The target is a polymerase beta nucleotidyltransferase domain-containing protein from Geminocystaceae, possibly just one domain of it: MNNQNTDIKTLQKLALKIPEKMPYIKMIILFGSRVRGDIHDRSDWDFAISYDKEIVAKTMKNKASGWFAYSIDLNDIFELKTDHIDIVDLNNCSDFITHYIARDGVLIYEKDQGEFEQFKRQKLKTEREMTIITKNMRAEIEEFLTKCGV

The starting design is a 67-residue minibinder: SPYTSEEILEMARNFPSASLAERREVARVLREMFDELEAGEAEDPAEAREVLLEAKKILLAEAKRLQ

A model of the two together, with the target as the first chain:
């Protein structure tokens, strides 16, 4: 028996409710320990979510409160406890996080066929690219530190 | 690093008002994190890069204010 495949398949089946309950969601990707197989009793469910910004802006008066509502609705749909879900907002996250989600993530839901493949094409970086970005970041910090005498 | 990610970010936030000794410690910690990334020795490269990115934003925001 492969319980991890069953768990992912269960999430994918439950995600069939997304179009009715959360129509603004464009994509849900599972990542982190639940994908790597490092599951412990208290392991978090790490979801990366993209959404239609115009629909969310019209239907939610406060985006901070809206983010909390996403968590509650996802817990209800996926039948998970609230204190075991972490959500990454793909509309507002770094190129580092999106690279790792694109590299390691498993698709749970996409509104339109091919959204996850397009996300991966846009966000995957080579190790050389990641090295260059990191070295550029280091150079910027070093310039600042040097100006401060350290 | 003996510091958590949040402790490192708090050190970056306090950098403008920090003593020289404290500023040197921040510099040492950030340099160590970069050294570990470049050597392939970081325990969690993704988290390390995120912390360094956020620390950069904090530090450079102060530099822009002074100009």
């Amino acid at each position: 028996m492969n319980n991890q495949n069953t768990d992912i398949k269960t999430l994918q089946k439950l995600a069939l409710k997304i179009p009715e309950k959360m129509p603004y969601i464009k994509m849900i990707i599972l990542f982190g320990s639940r994908v790597r197989g490092d599951i412990h009793d208290r392991s978090d469910w790490d979801f990366a979510i993209s959404y239609d910004k115009e629909i969310v802006a019209k239907t939610m008066k406060n985006k901070a409160s809206g983010w909390f509502a996403y968590s509650i609705d996802l817990n209800d749909i996926f039948e998970l406890k609230t204190d075991h879900i972490d959500i990454v907002d793909l509309n507002n996250c770094s190129d580092f996080i999106t690279h790792y989600i694109a590299r390691d993530g498993v698709l749970i839901y996409e509104k339109d066929q091919g959204e996850f493949e397009q996300f991966k094409r846009q966000k995957l970086k080579t190790e050389r690219e990641m090295t260059i970005i990191t070295k550029n970041m280091r150079a910027e910090i070093e310039e600042f530190l040097t100006k401060c005498g350290v | 690093s003996p510091y958590t990610s949040e402790e490192i970010l708090e050190m970056a936030r306090n950098f403008p008002s920090a003593s020289l000794a404290e500023r040197r410690e921040v510099a040492r910690v950030l340099r160590e994190m970069f050294d570990e990334l470049e050597a392939g020795e970081a325990e969690d490269p993704a988290e390390a890069r995120e912390v360094l990115l956020e620390a950069k934003k904090i530090l450079l925001a102060e530099a822009k204010r002074l100009q």

The site is mostly helical. One stretch of the target presents F96, I97 and Y100, next to S94 in a loop. Another runs from T134 to C148, mixing hydrophobic side chains with charged ones, and leads into a loop ending at V150. The binder meets this surface mainly with its second and third helices.

Every structure and binding effect described here is a computed prediction, with no measurement behind it. Each round makes one substitution in the working design, the best binder so far, beginning with the starting design.

Round 1 tries L60F in the binder's third helix, and predicted binding stays about the same. The leucine rests against the target's F144, and the phenylalanine does too while also reaching E140. The extra contact brings no evident benefit, so L60 stays.

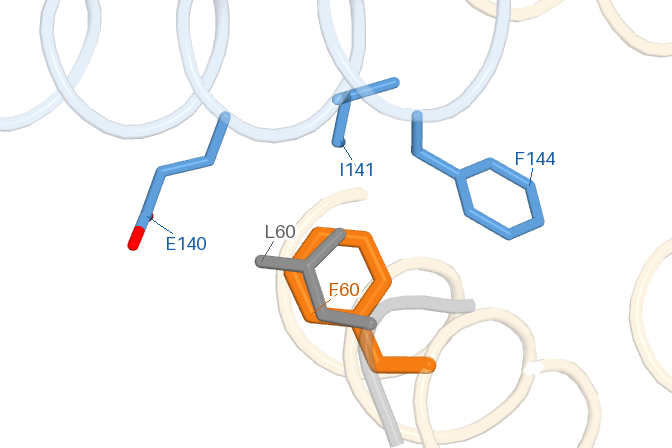
L60F beside target residues E140, I141 and F144, with the old side chain in gray, the new one in orange and the target's residues in blue. Each close-up shows one of several predicted models, with close polar atoms joined by dashes; a bond that most other predictions lack is treated as absent in the text.

Round 2, R31Y in the second helix, is predicted to make little difference. The arginine forms a salt bridge with the target's E142 and a hydrogen bond to the backbone of V150. Tyrosine gives up both and lies against E142 and L145, while the binder's A27 loses touch with L145 and V150. The new packing may offset these losses, but R31 remains.

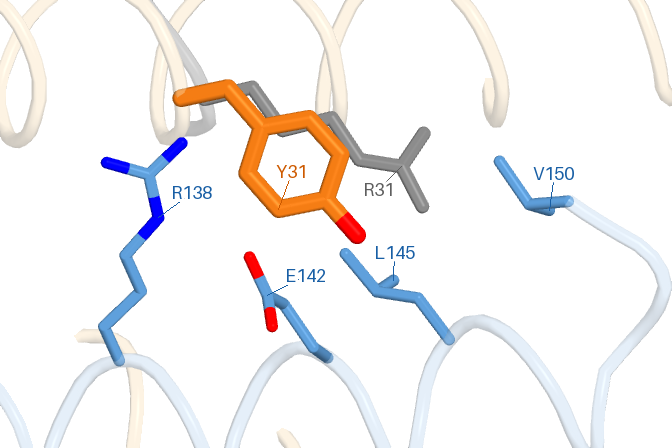
R31Y with target residues R138, E142, L145 and V150.

In round 3, F15I leaves predicted binding essentially unchanged. From the first helix, the phenylalanine covers the target's F144, L145 and C148, whereas isoleucine reaches only F144. Elsewhere, the binder's L59 picks up I141 and L60 lets go of F144. This patch seems to tolerate some rearrangement. F15 is kept.

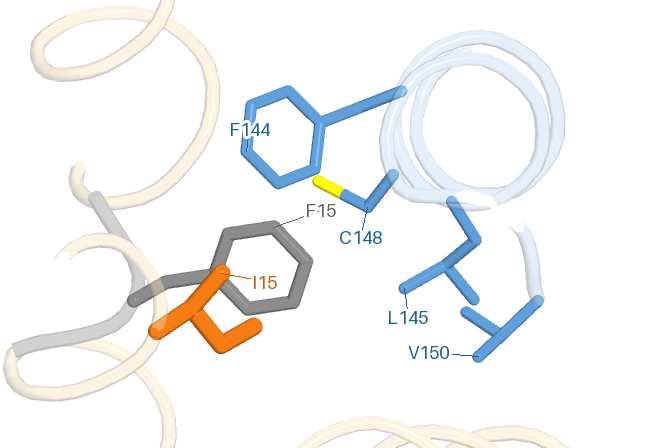
F15I with target residues F144, L145, C148 and V150.

Round 4 brings R23M, with no appreciable effect on predicted binding. Both side chains only graze the target's C148 and V150 from the second helix, so methionine probably has little surface to bury. The arginine stays.

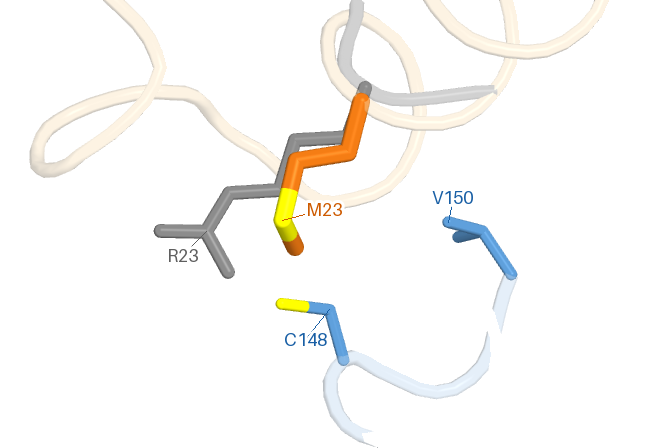
R23M with target residues C148 and V150.

With A46I in round 5, the binding prediction holds level. Alanine and isoleucine both sit against the target's Y100 from the third helix, and the binder's R49 loses its contact with M130. The added branched bulk finds no new partner and is not adopted.

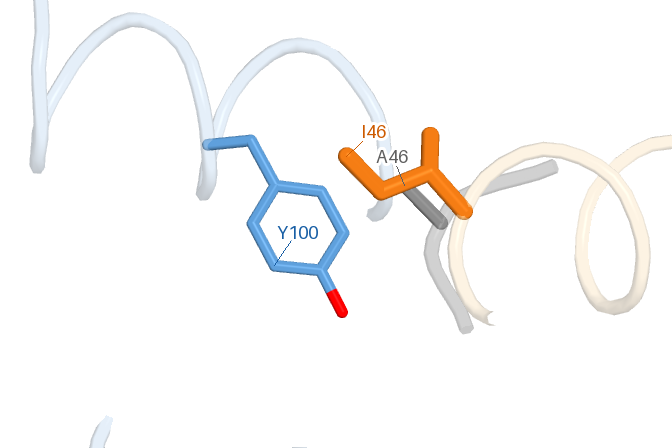
A46I with target residue Y100.

Round 6 tries A46M, which is predicted to boost binding. The partner on the target is still Y100, so the contacts alone do not explain the gain. Plausibly, a longer, flexible side chain settles against the aromatic ring better than alanine or isoleucine can. M46 joins the working design.

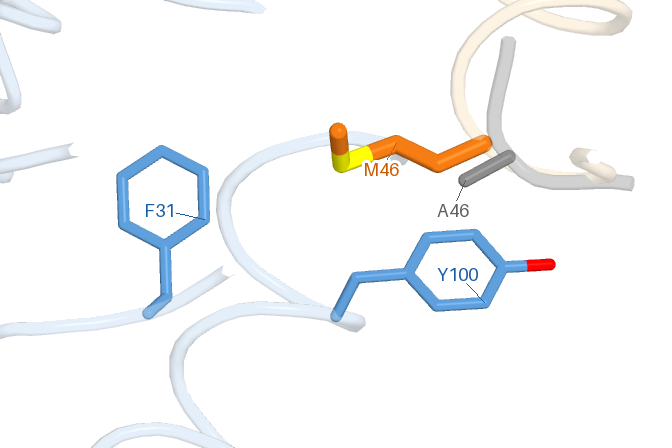
A46M with target residues F31 and Y100.

D35N, in round 7, leaves predicted binding about where it was. In the second helix, the aspartate's salt bridge to the target's R138 becomes a hydrogen bond from asparagine. A neutral polar partner appears sufficient, perhaps because the binder's E38 also pairs with that arginine. D35 is retained.

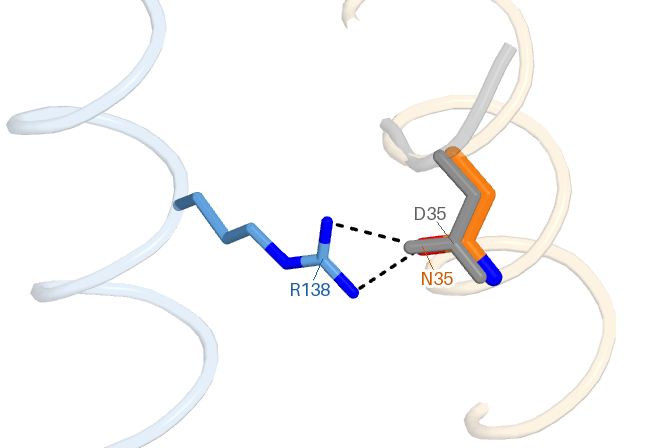
D35N with target residue R138.

Round 8 tests R24S, and the predicted effect is negligible. The arginine leans on the target's V150 from the second helix, while the short serine hardly reaches it. That contact at the end of the target chain seems to contribute little. R24 stays.

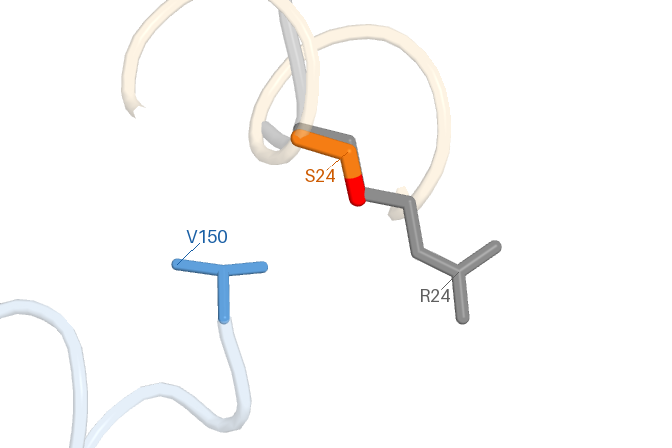
R24S with target residue V150.

Predicted binding also holds steady for L30V in round 9. Leucine and valine alike only brush the target's I141, suggesting that this second-helix position lies at the margin of the interface. The working design keeps leucine.

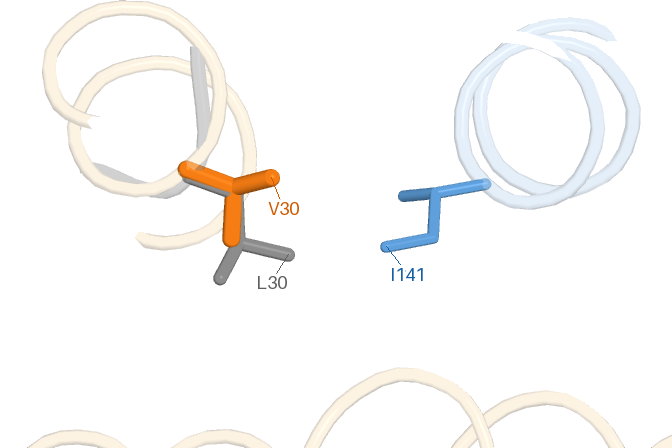
L30V with target residue I141.

Round 10, L20V, is predicted neither to boost nor to diminish binding. This second-helix leucine has only a faint contact with the target's V150, and valine has no consistent contact at all. There is apparently little to lose, and L20 remains.

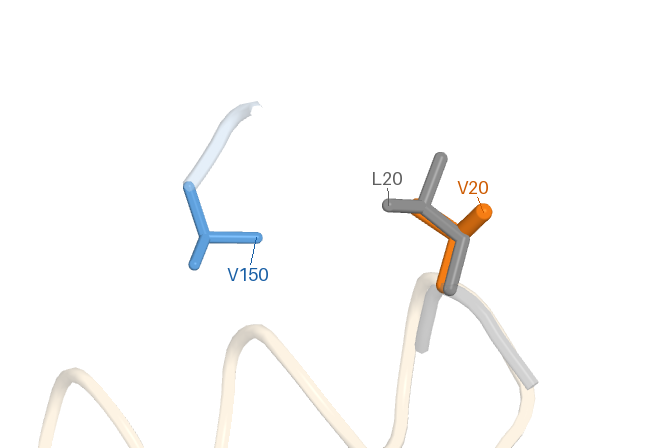
L20V with target residue V150.

In round 11, E50D is predicted to diminish binding. Both acids hydrogen-bond to the target's S94 and lie against I97 from the third helix, so the contacts offer no direct explanation. Aspartate is shorter by one carbon and less favorable in a helix, which might make the same interactions more costly. E50 stays.

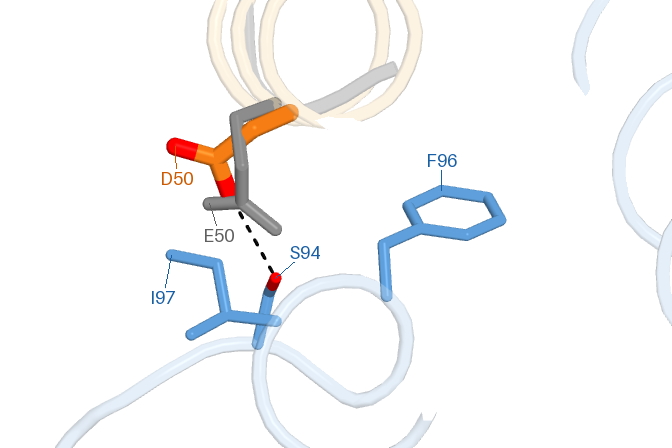
E50D with target residues S94, F96 and I97.

Round 12 tries M46L, with predicted binding on a par with the working design. Where methionine contacts the target's Y100, leucine also touches F96 and I97. Either aliphatic side chain seems to suit this hydrophobic patch, but the wider contact brings no advantage and M46 is kept.

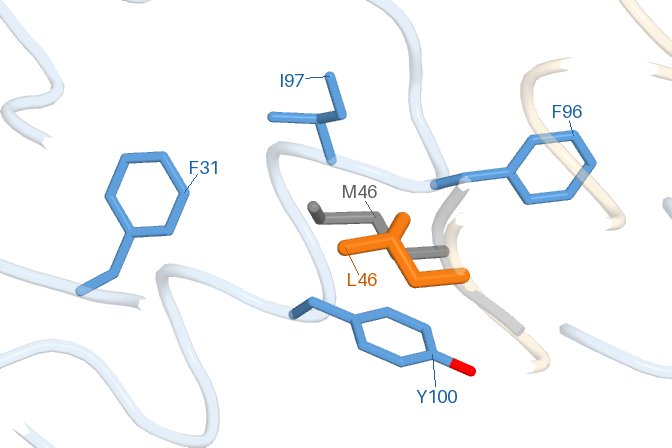
M46L with target residues F31, F96, I97 and Y100.

Round 13 introduces L37K, and binding is predicted to diminish. The second-helix leucine only skims the target's T134, and lysine makes no lasting contact. The losses show up in other binder residues: E38 stops packing against R138, R49 loses its hydrogen bond to Y100, and E50 slips off I97. Leucine may help hold the surrounding interface in position, and it stays.

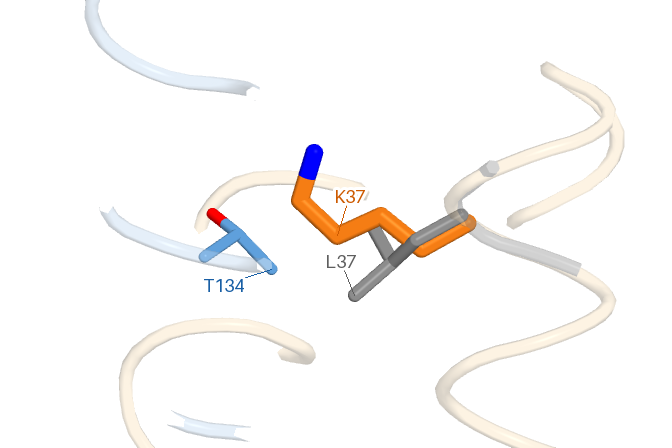
L37K with target residue T134, the old binder laid onto the new pose.

E50I, in round 14, is predicted to diminish binding. Isoleucine keeps the contact with the target's I97 but cannot hydrogen-bond to S94. That loss may matter, though aspartate keeps the bond and also falls short. Together they suggest a preference for a longer, flexible polar side chain, and E50 is retained.

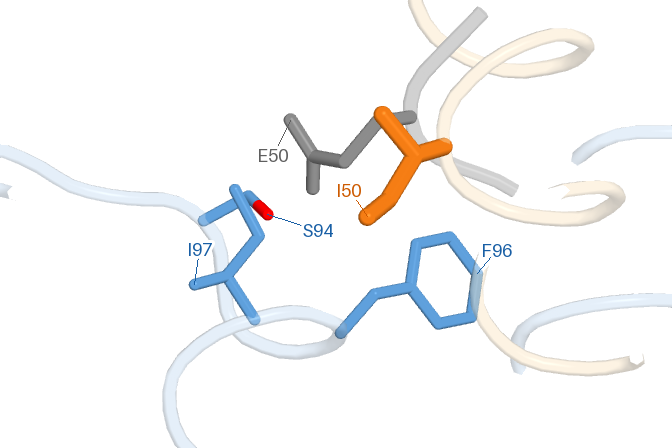
E50I with target residues S94, F96 and I97.

For F34I in round 15, the prediction is diminished binding. From the second helix, the phenylalanine spans the target's T134, M137, R138 and I141, while isoleucine holds only R138 and I141. The binder's L53 also loses M137. New contacts from M46 to the target's F31 and I97, and from R49 to Y100, do not compensate. The broad ring seems necessary to cover this part of the target helix, so F34 stays.

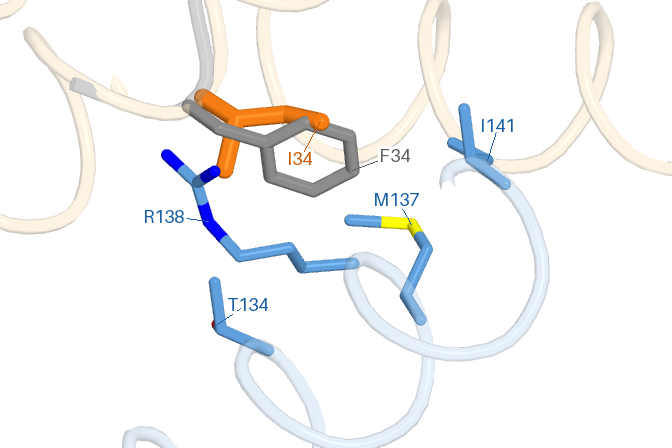
F34I with target residues T134, M137, R138 and I141.

Round 16 tests M46F, which is predicted to diminish binding. Phenylalanine keeps the contact with the target's Y100 and extends to R103. Since methionine and leucine both do better, a rigid ring may simply fit this spot less well. M46 remains.

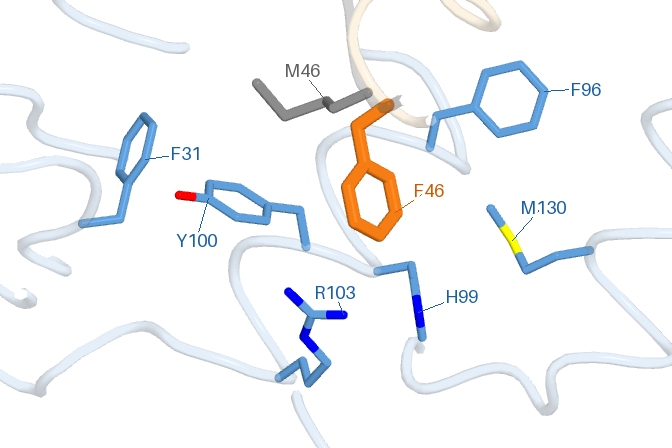
M46F with target residues F31, F96, H99, Y100, R103 and M130.

In round 17, R49F is predicted to boost binding. This third-helix arginine lies against the target's F96 and M130 and hydrogen-bonds to Y100 and T134. Phenylalanine gives up those bonds and nestles among F96, I133 and M137, hydrophobic neighbors that likely suit a ring better than a charge.

Other binder residues adjust. L37 now rests on T134, and E38 shifts its packing from R138 to T134 and K135, while E50 loses its hydrogen bond to S94 and L53 leaves F96. F49 is carried into the working design.

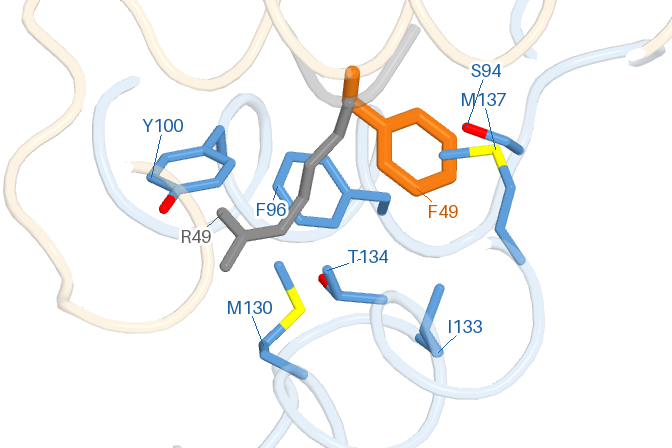
R49F with target residues S94, F96, Y100, M130, I133, T134 and M137.

Round 18 tries E50K, and predicted binding scarcely moves. The glutamate, now without its bond to S94, rests on the target's I97. Lysine barely reaches that residue, and the binder's F49 picks up contact with it. With F49 present, the sign of the charge seems unimportant, and lysine too is long, flexible and polar. E50 stays.

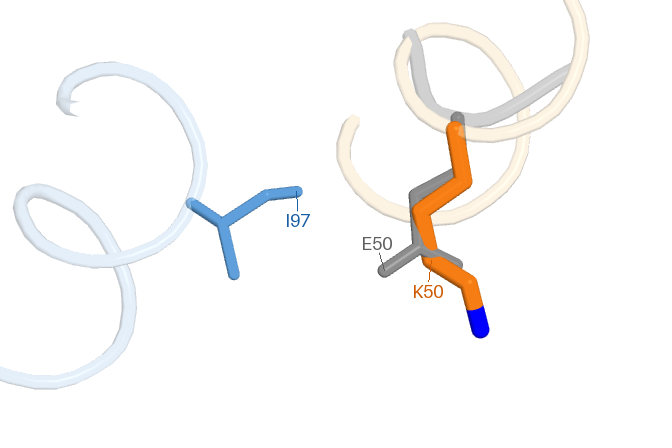
E50K with target residue I97.

The best design overall carries A46M and R49F: SPYTSEEILEMARNFPSASLAERREVARVLREMFDELEAGEAEDPMEAFEVLLEAKKILLAEAKRLQ

It is predicted to bind far better than the starting design, and its interface is modelled with confidence. In this model, M46 sits against the target's F31, I97, Y100 and I101, with the binder's P45 touching F96 and Y100 beside it.

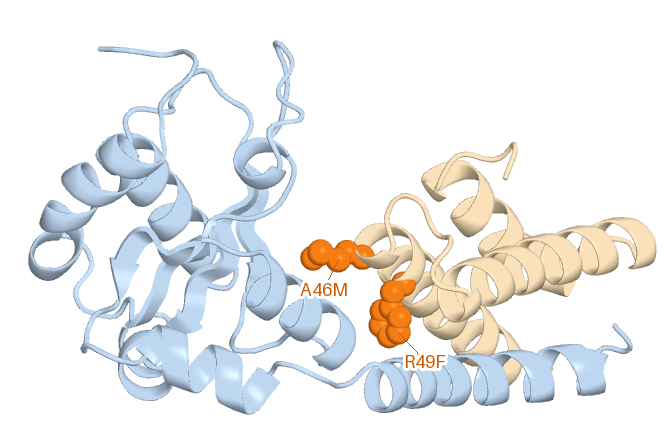
The whole final complex, with the target in pale blue, the binder in pale orange and the side chains that differ from the start as orange spheres.

For this target, the predictions favor hydrophobic side chains of the right shape at binder positions 34, 46 and 49. Phenylalanine at 34 covers the target helix from T134 to I141, and another at 49 fits among F96, I133 and M137. Position 46, facing Y100, does best with methionine or leucine. In support, they favor leucine at 37 and a long polar residue at 50.

The binder's contacts around the target's F144 and V150, and its salt bridges from positions 31 and 35, tolerate the single changes tried without improving. The predictions argue against isoleucine at 34, lysine at 37, phenylalanine at 46, and aspartate or isoleucine at 50, all tested while position 49 still holds arginine.